Biochemist: Which surface of the target does this nanobody cover?

Structural biologist: The modelled site spans helices and strands rich in hydrophobic side chains, along with more polar loops, on a nuclear transport factor 2 family protein from a Betaproteobacteria bacterium. All structures and binding outcomes here are predicted, not measured.

Biochemist: The target sequence is: MPHSLADKQAINDLVSRYNMAMDHAQANDWADTFTGDGELNIDGKTIAKGRAALVAMVENAAKGTYRGRHWVCNALIDGEGDTARLRMYVLSFNIVEGITPRVMGEYDDKLVRVNSEWKFKQRNITFVAGKSGIVR

The starting nanobody, numbered sequentially rather than by an antibody scheme, is: EVQLVESGGGLVQPGGSLRLSCTTSTSTDTIDNAGWYRQAPGKQRELVASILESGRTKYADSMKGRFTISRDNARNTVFLEMNNLTTEDTAVYYCNADVDVYNFGAFHYWGQGTQVTVSS

In silico complex, binder last:
């Protein structure tokens, strides 16, 4: 079954919830955007897998005072039925001294629909430019 | 877990010099804008020097000429070189920094502090 317009809108809403929760250090709301065994991979490395690891990652970072925002665009949704591939650009900003770009990255995600809700099964992030650590 | 780690404090005689270092506890997180602050017993914490990611520096007026803030971005480290120390410089010295936490963005942290004691 091809994805409906409602599916595409729900996927975009999922992305918004992910970024809003991250930017506001809402660890449980952020982890809820993933499946229970969901994983976050960056530049080919698994950074967190499973709810406990996902929650801990945001909670540990939030011991500092957060000073950033994520902006996403260029959503390209492929697949059908209860699975999807999502590709997007992300630009993050530091808001320490005004608004300055931090990093440009690309998402390549595996999504599943579970109980009528779309969730990240896997989010793969590649950092393509900026001052965030590119591991060499 | 992300932490700012200071080192280089200790006991020194008046007229002596010390070099403080500040880095992150992890290899994936990078220091952006940073500063050194100090707090003497019974006093409020005060700025000593700050340095932007660009390398631009700022010093408290009383510190000019004796203290130098610098950075080595390849080693993700910020330094405070302190020369011609006096007993008035005795304090706990704190690094604070915006840290680019891999996969999240910038968070502002304080280090635990390193003691500098200037006495005969």
């Amino acid at each position: 079954m091809p994805h409906s317009l409602a599916d595409k809108q729900a996927i975009n809403d999922l992305v918004s919830r992910y970024n809003m929760a991250m930017d506001h250090a809402q660890a449980n709301d952020w982890a809820d955007t993933f499946t229970g065994d969901g994983e976050l991979n960056i530049d080919g490395k698994t950074i967190a897998k499973g709810r406990a690891a996902l929650v801990a990652m945001v909670e540990n970072a939030a011991k500092g005072t957060y000073r950033g925002r994520h902006w996403v665009c260029n959503a390209l949704i492929d697949g059908e039925g209860d699975t999807a591939r999502l590709r997007m650009y992300v630009l993050s900003f530091n808001i320490v001294e005004g608004i300055t770009p931090r990093v440009m990255g690309e998402y390549d995600d595996k999504l599943v629909r579970v109980n009528s809700e779309w969730k990240f099964k896997q989010r793969n992030i590649t950092f393509v430019a900026g001052k965030s650590g590119i591991v060499r | 877990e992300v932490q700012l780690v200071e080192s280089g404090g200790g006991l020194v005689q008046p007229g002596g010099s010390l070099r403080l270092s500040c880095t992150t506890s992890t290899s994936t997180d990078t220091i952006d804008n940073a500063g050194w602050y100090r707090q003497a017993p019974g006093k409020q914490r005060e700025l000593v020097a700050s340095i932007l990611e660009s390398g631009r520096t700022k010093y408290a007026d009383s510190m000019k000429g004796r203290f130098t803030i610098s950075r080595d971005n390849a080693r993700n480290t910020v330094f405070l070189e302190m020369n011609n120390l006096t007993t008035e410089d005795t304090a706990v010295y704190y690094c604070n920094a915006d840290v680019d936490v891999y996969n999240f963005g910038a968070f502002h942290y304080w280090g635990q502090g390193t003691q500098v004691t200037v006495s005969s």

Round one makes N33I/E53Y/F107M, one change in each of the binder's CDR loops. How does it compare with its parent, the best design so far?

Structural biologist: The starting nanobody cannot be placed reliably on the target, so its contacts are unknown. The variant is predicted to bind worse, and its placement is also uncertain.

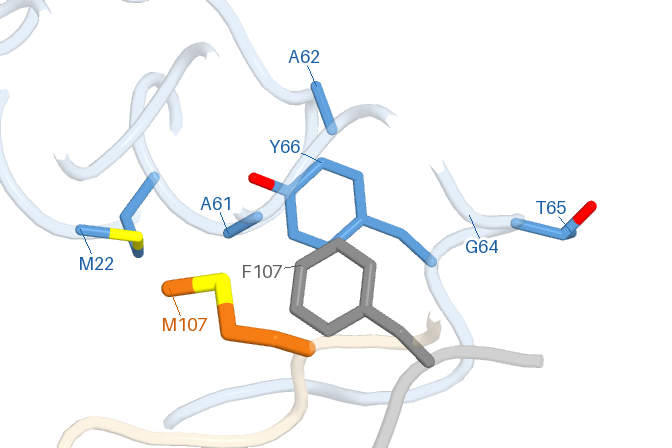
F107M is shown near target Met22, Ala61 and Tyr66, with the old side chain gray, the new one orange and target residues blue. Each close-up shows one of several predicted models, with close polar atoms joined by dashes; the discussion ignores those that don't recur across predictions.

Biochemist: True or false: D98V/F104V/F107M, all in CDR3, strengthens binding.

Structural biologist: False; predicted binding weakens. A charge and two aromatic rings go together, and no dependable structure shows which loss matters.

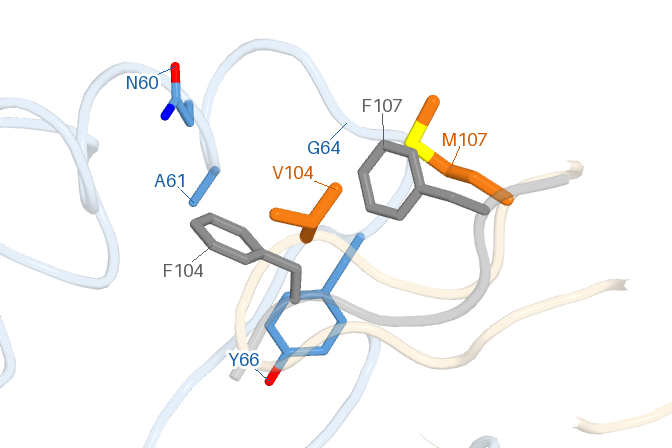
F104V/F107M is shown near target Asn60 and Tyr66, with the old binder overlaid on the new pose.

Biochemist: What does F104Y do?

Structural biologist: It weakens predicted binding. Tyrosine adds only a hydroxyl, which might be unwelcome in nonpolar surroundings, but that is conjecture.

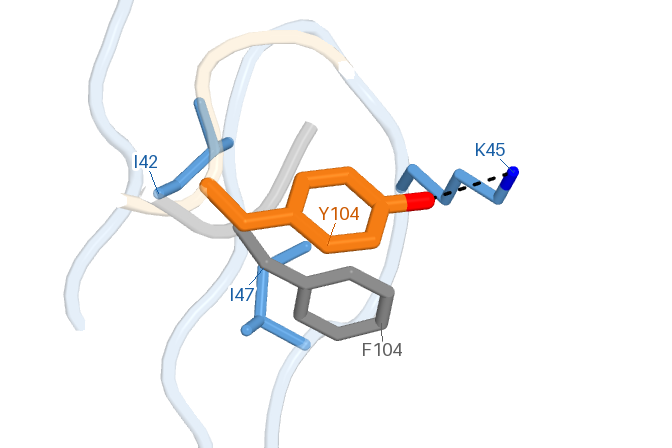
F104Y is shown near target Ile42, Lys45 and Ile47, with the old binder overlaid on the new pose.

Biochemist: Is F107Y a stronger or weaker binder than the parent?

Structural biologist: Neither; it is predicted to bind equivalently. This hydroxyl leaves the placement unresolved and is not kept.

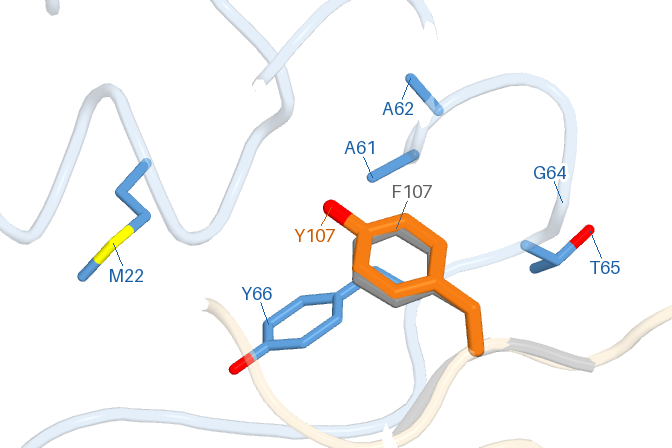
F107Y is shown near target Met22, Ala61 and Tyr66.

Biochemist: Following Y109N, at the end of CDR3, how does the binder compare?

Structural biologist: It is predicted to bind worse. A small amide replaces a large ring, but no trustworthy contacts explain the cost.

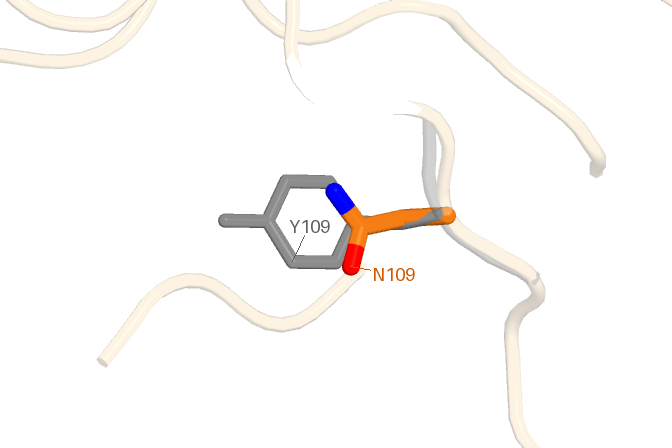
Y109N is shown with the old binder overlaid on the new pose and no target residue close enough to draw.

Biochemist: True or false: D98P/F107A/Y109F strengthens binding.

Structural biologist: False; computed binding gets weaker. Proline constrains the backbone and alanine removes bulk, but the three changes cannot be judged separately.

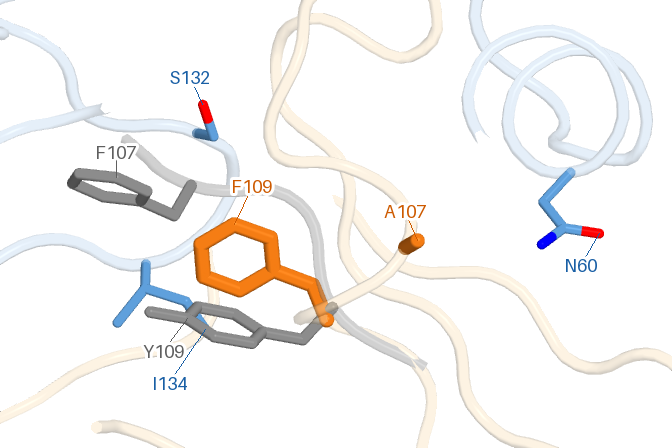
F107A/Y109F is shown near target Asn60, Ser132 and Ile134, with the old binder overlaid on the new pose.

Biochemist: What does A106S, also in CDR3, do?

Structural biologist: Nothing notable; predicted binding holds steady. Ser106 makes a backbone-to-backbone hydrogen bond with target Arg67, which needs no serine hydroxyl. The change is not kept.

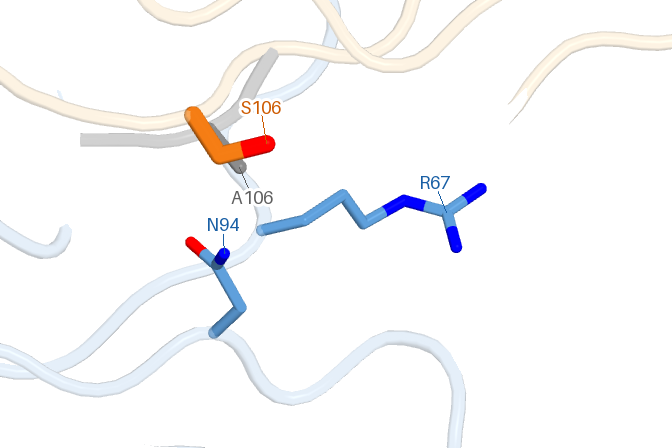
A106S is shown near target Arg67 and Asn94.

Biochemist: Does D100N make a stronger binder or a weaker one?

Structural biologist: Neither, by prediction. Neutralizing this CDR3 carboxylate still gives no settled position on the target.

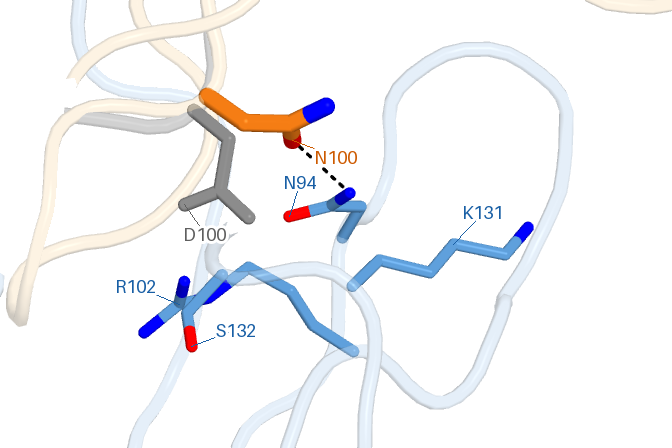
D100N is shown near target Asn94, Arg102 and Lys131.

Biochemist: How does F104W compare with the parent?

Structural biologist: It is expected to bind comparably. The larger ring seems tolerated, although its contacts are uncertain.

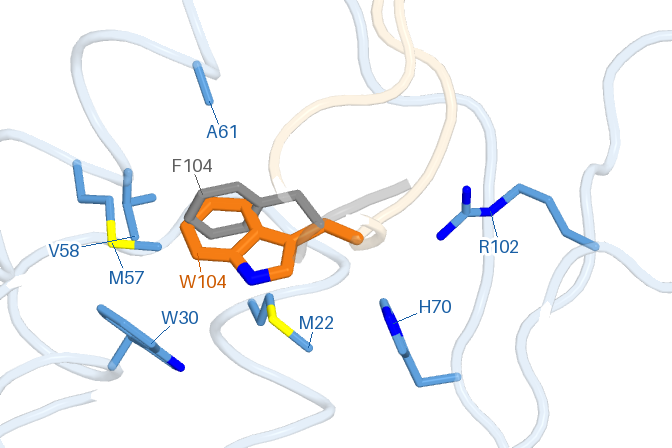
F104W is shown near target Met22, Trp30 and Met57.

Biochemist: True or false: D98K improves binding.

Structural biologist: False; predicted binding weakens. The charge reversal appears unfavorable, with no reliable contacts to say why. The starting sequence remains the parent.

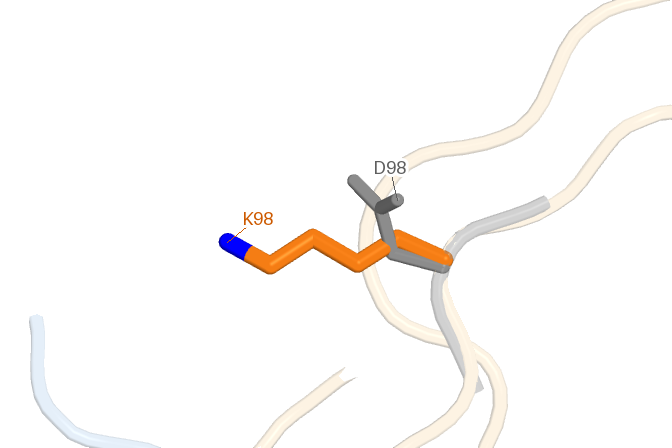
D98K is shown with the old binder overlaid on the new pose and no target residue close enough to draw.

Biochemist: What does D32Y/N103S/G105L, spanning CDR1 and CDR3, do?

Structural biologist: The old residues have no known partners. The changes strengthen predicted binding, and this becomes the parent, now with a defined interface. Binder Tyr32 lies against target Tyr66 and Arg102, hydrogen-bonding to the latter. Ser103 meets target Phe127, and Leu105 touches target Met22. Added aromatic and aliphatic surface plausibly suits this hydrophobic site, but no single change can take the credit.

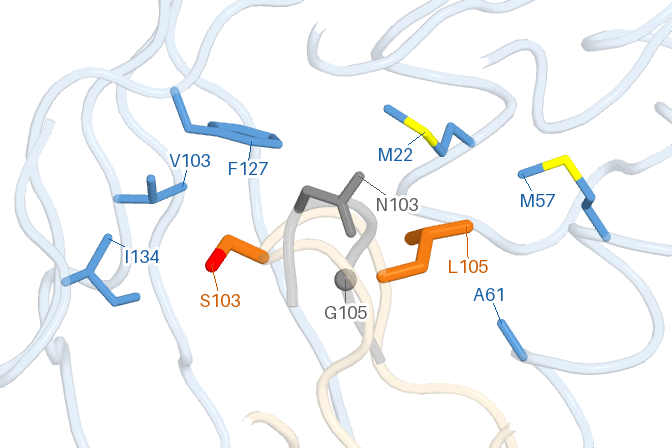
N103S/G105L is shown near target Met22, Met57 and Phe127, with the old binder overlaid on the new pose.

Biochemist: Is D98A/D100E/F104Y stronger or weaker than that parent?

Structural biologist: In the parent, Asp98 hydrogen-bonds to target Thr65 and the backbone of Thr65 and Tyr66. Asp100 forms a salt bridge with target Arg102. Phe104 nestles among target Met22, Leu40, Ile42, Met57, Ile125 and Phe127.

The variant is predicted to be far weaker and loses its defined placement. Alanine cannot make those side-chain hydrogen bonds, glutamate may misalign the salt bridge, and tyrosine would bring a hydroxyl into a greasy pocket. Any of these could contribute.

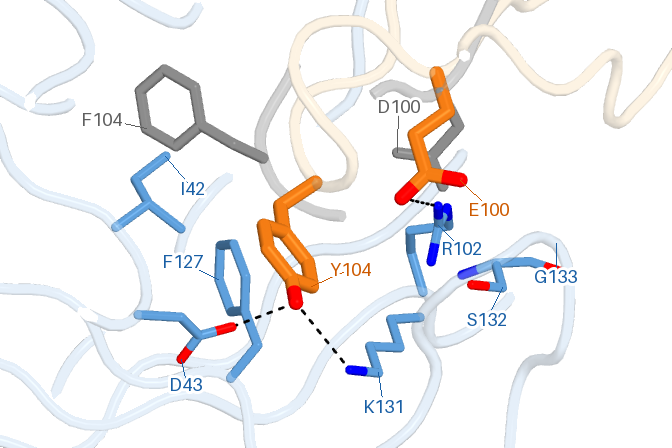
D100E/F104Y is shown near target Ile42, Arg102 and Phe127.

Biochemist: Following T30Y in CDR1, how does the binder compare?

Structural biologist: Thr30 has no consistent target contact. The variant is predicted to bind better and becomes the parent. Tyr30 finds no steady partner either, although binder Phe107 now reaches target Asn60. The effect may be indirect; local contacts do not explain it.

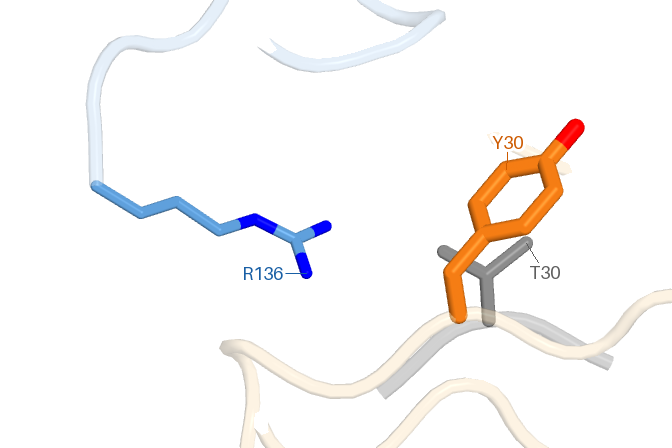
T30Y is shown near target Arg136.

Biochemist: True or false: E53A/S54R/F107I strengthens binding.

Structural biologist: In CDR2, Glu53 hydrogen-bonds to target Asn94 and pairs with target Lys131, while Ser54 hydrogen-bonds to target Glu97. Phe107 rests on the target helix at Met57 and Asn60. The statement is false; predicted binding gets far weaker, and the placement becomes unreliable. Lost polar bonds, arginine's bulk or the missing ring could each be responsible.

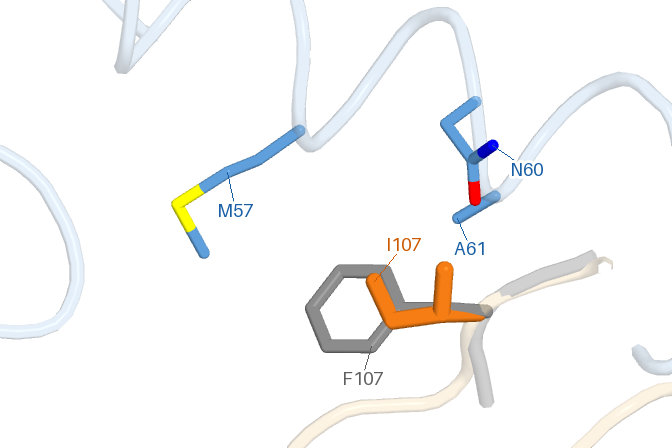
F107I is shown near target Met57, Asn60 and Ala61, with the variant overlaid on the parent's pose.

Biochemist: What does E53Q do on its own?

Structural biologist: It replaces that same partner of target Asn94 and Lys131, and it weakens predicted binding. Gln53 only grazes Asn94, and the salt bridge is gone, although binder Tyr30 gains contact with target Gly133. Glutamine is nearly glutamate's size, so the charge probably matters. Glu53 stays.

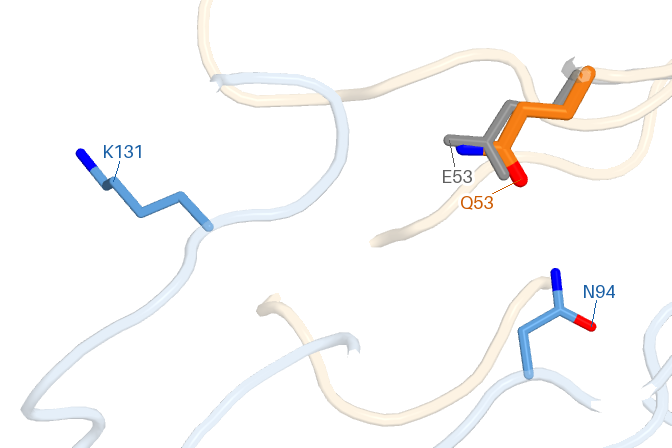
E53Q is shown near target Asn94 and Lys131.

Biochemist: Which better describes A106P, stronger or weaker?

Structural biologist: Ala106 sits against target Tyr66. The variant is predicted to be far stronger and is kept. Pro106 touches both target Tyr66 and Arg102, and binder Ser103 gains a backbone hydrogen bond to Arg102. Proline may hold CDR3 in a shape that fits the site. That apparently outweighs losing the Tyr32 hydrogen bond to Arg102, and the contacts of binder Tyr102 and Leu105 with target Ile42 and Met22, respectively.

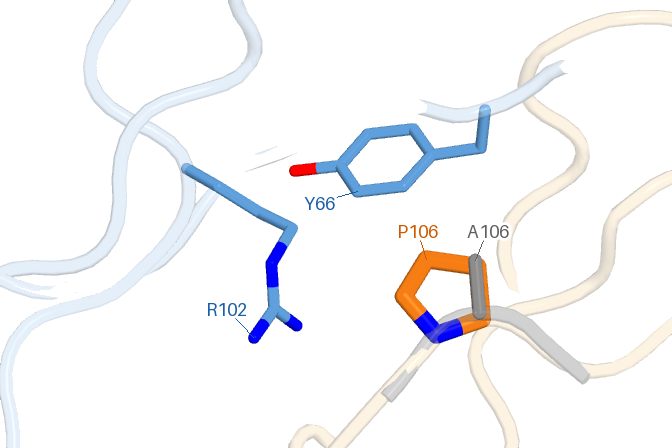
A106P is shown near target Tyr66 and Arg102.

Biochemist: Which design comes out best overall?

Structural biologist: The one carrying T30Y/D32Y/N103S/G105L/A106P, which has a confidently modelled interface and is predicted to bind far better than the start. Its sequence is: EVQLVESGGGLVQPGGSLRLSCTTSTSTDYIYNAGWYRQAPGKQRELVASILESGRTKYADSMKGRFTISRDNARNTVFLEMNNLTTEDTAVYYCNADVDVYSFLPFHYWGQGTQVTVSS

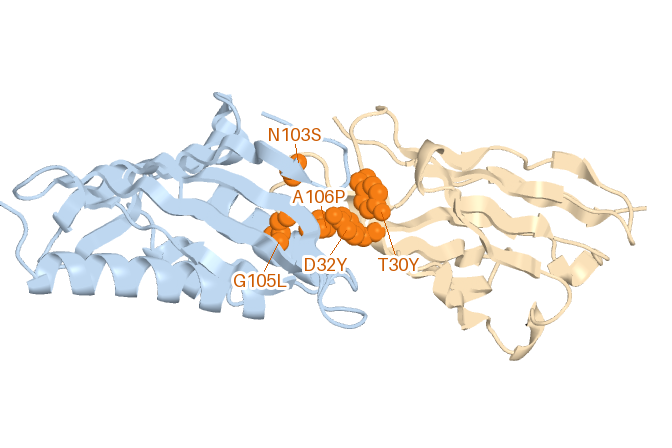
The final complex is shown with the target pale blue, the binder pale orange and the changed side chains as orange spheres.

Biochemist: So what does this target want from a binder?

Structural biologist: The predictions favor a hydrophobic CDR3 tip, with Phe104 in the pocket between the target's helices and strands, Leu105 and Phe107 against the helix around target Ala61, and a rigid Pro106 beside target Tyr66 and Arg102. They also favor aromatics in CDR1, where Tyr32 meets that same pair and Tyr30, in the final model, lies against target Lys131.

Around these, the modelled interface uses matched polar groups: acidic Asp98 for the target's Thr65 loop, Asp100 for target Arg102, Glu53 for target Lys131, and Ser54 and Arg56 for target Glu97.

Single changes best support proline at 106, tyrosine at 30 and a negative charge at 53. The predictions also disfavor tyrosine at 104, lysine at 98 and asparagine at 109, though those single changes come from a parent with uncertain placement. Removing the ring at 107 looks risky too, but that evidence comes only from combined changes.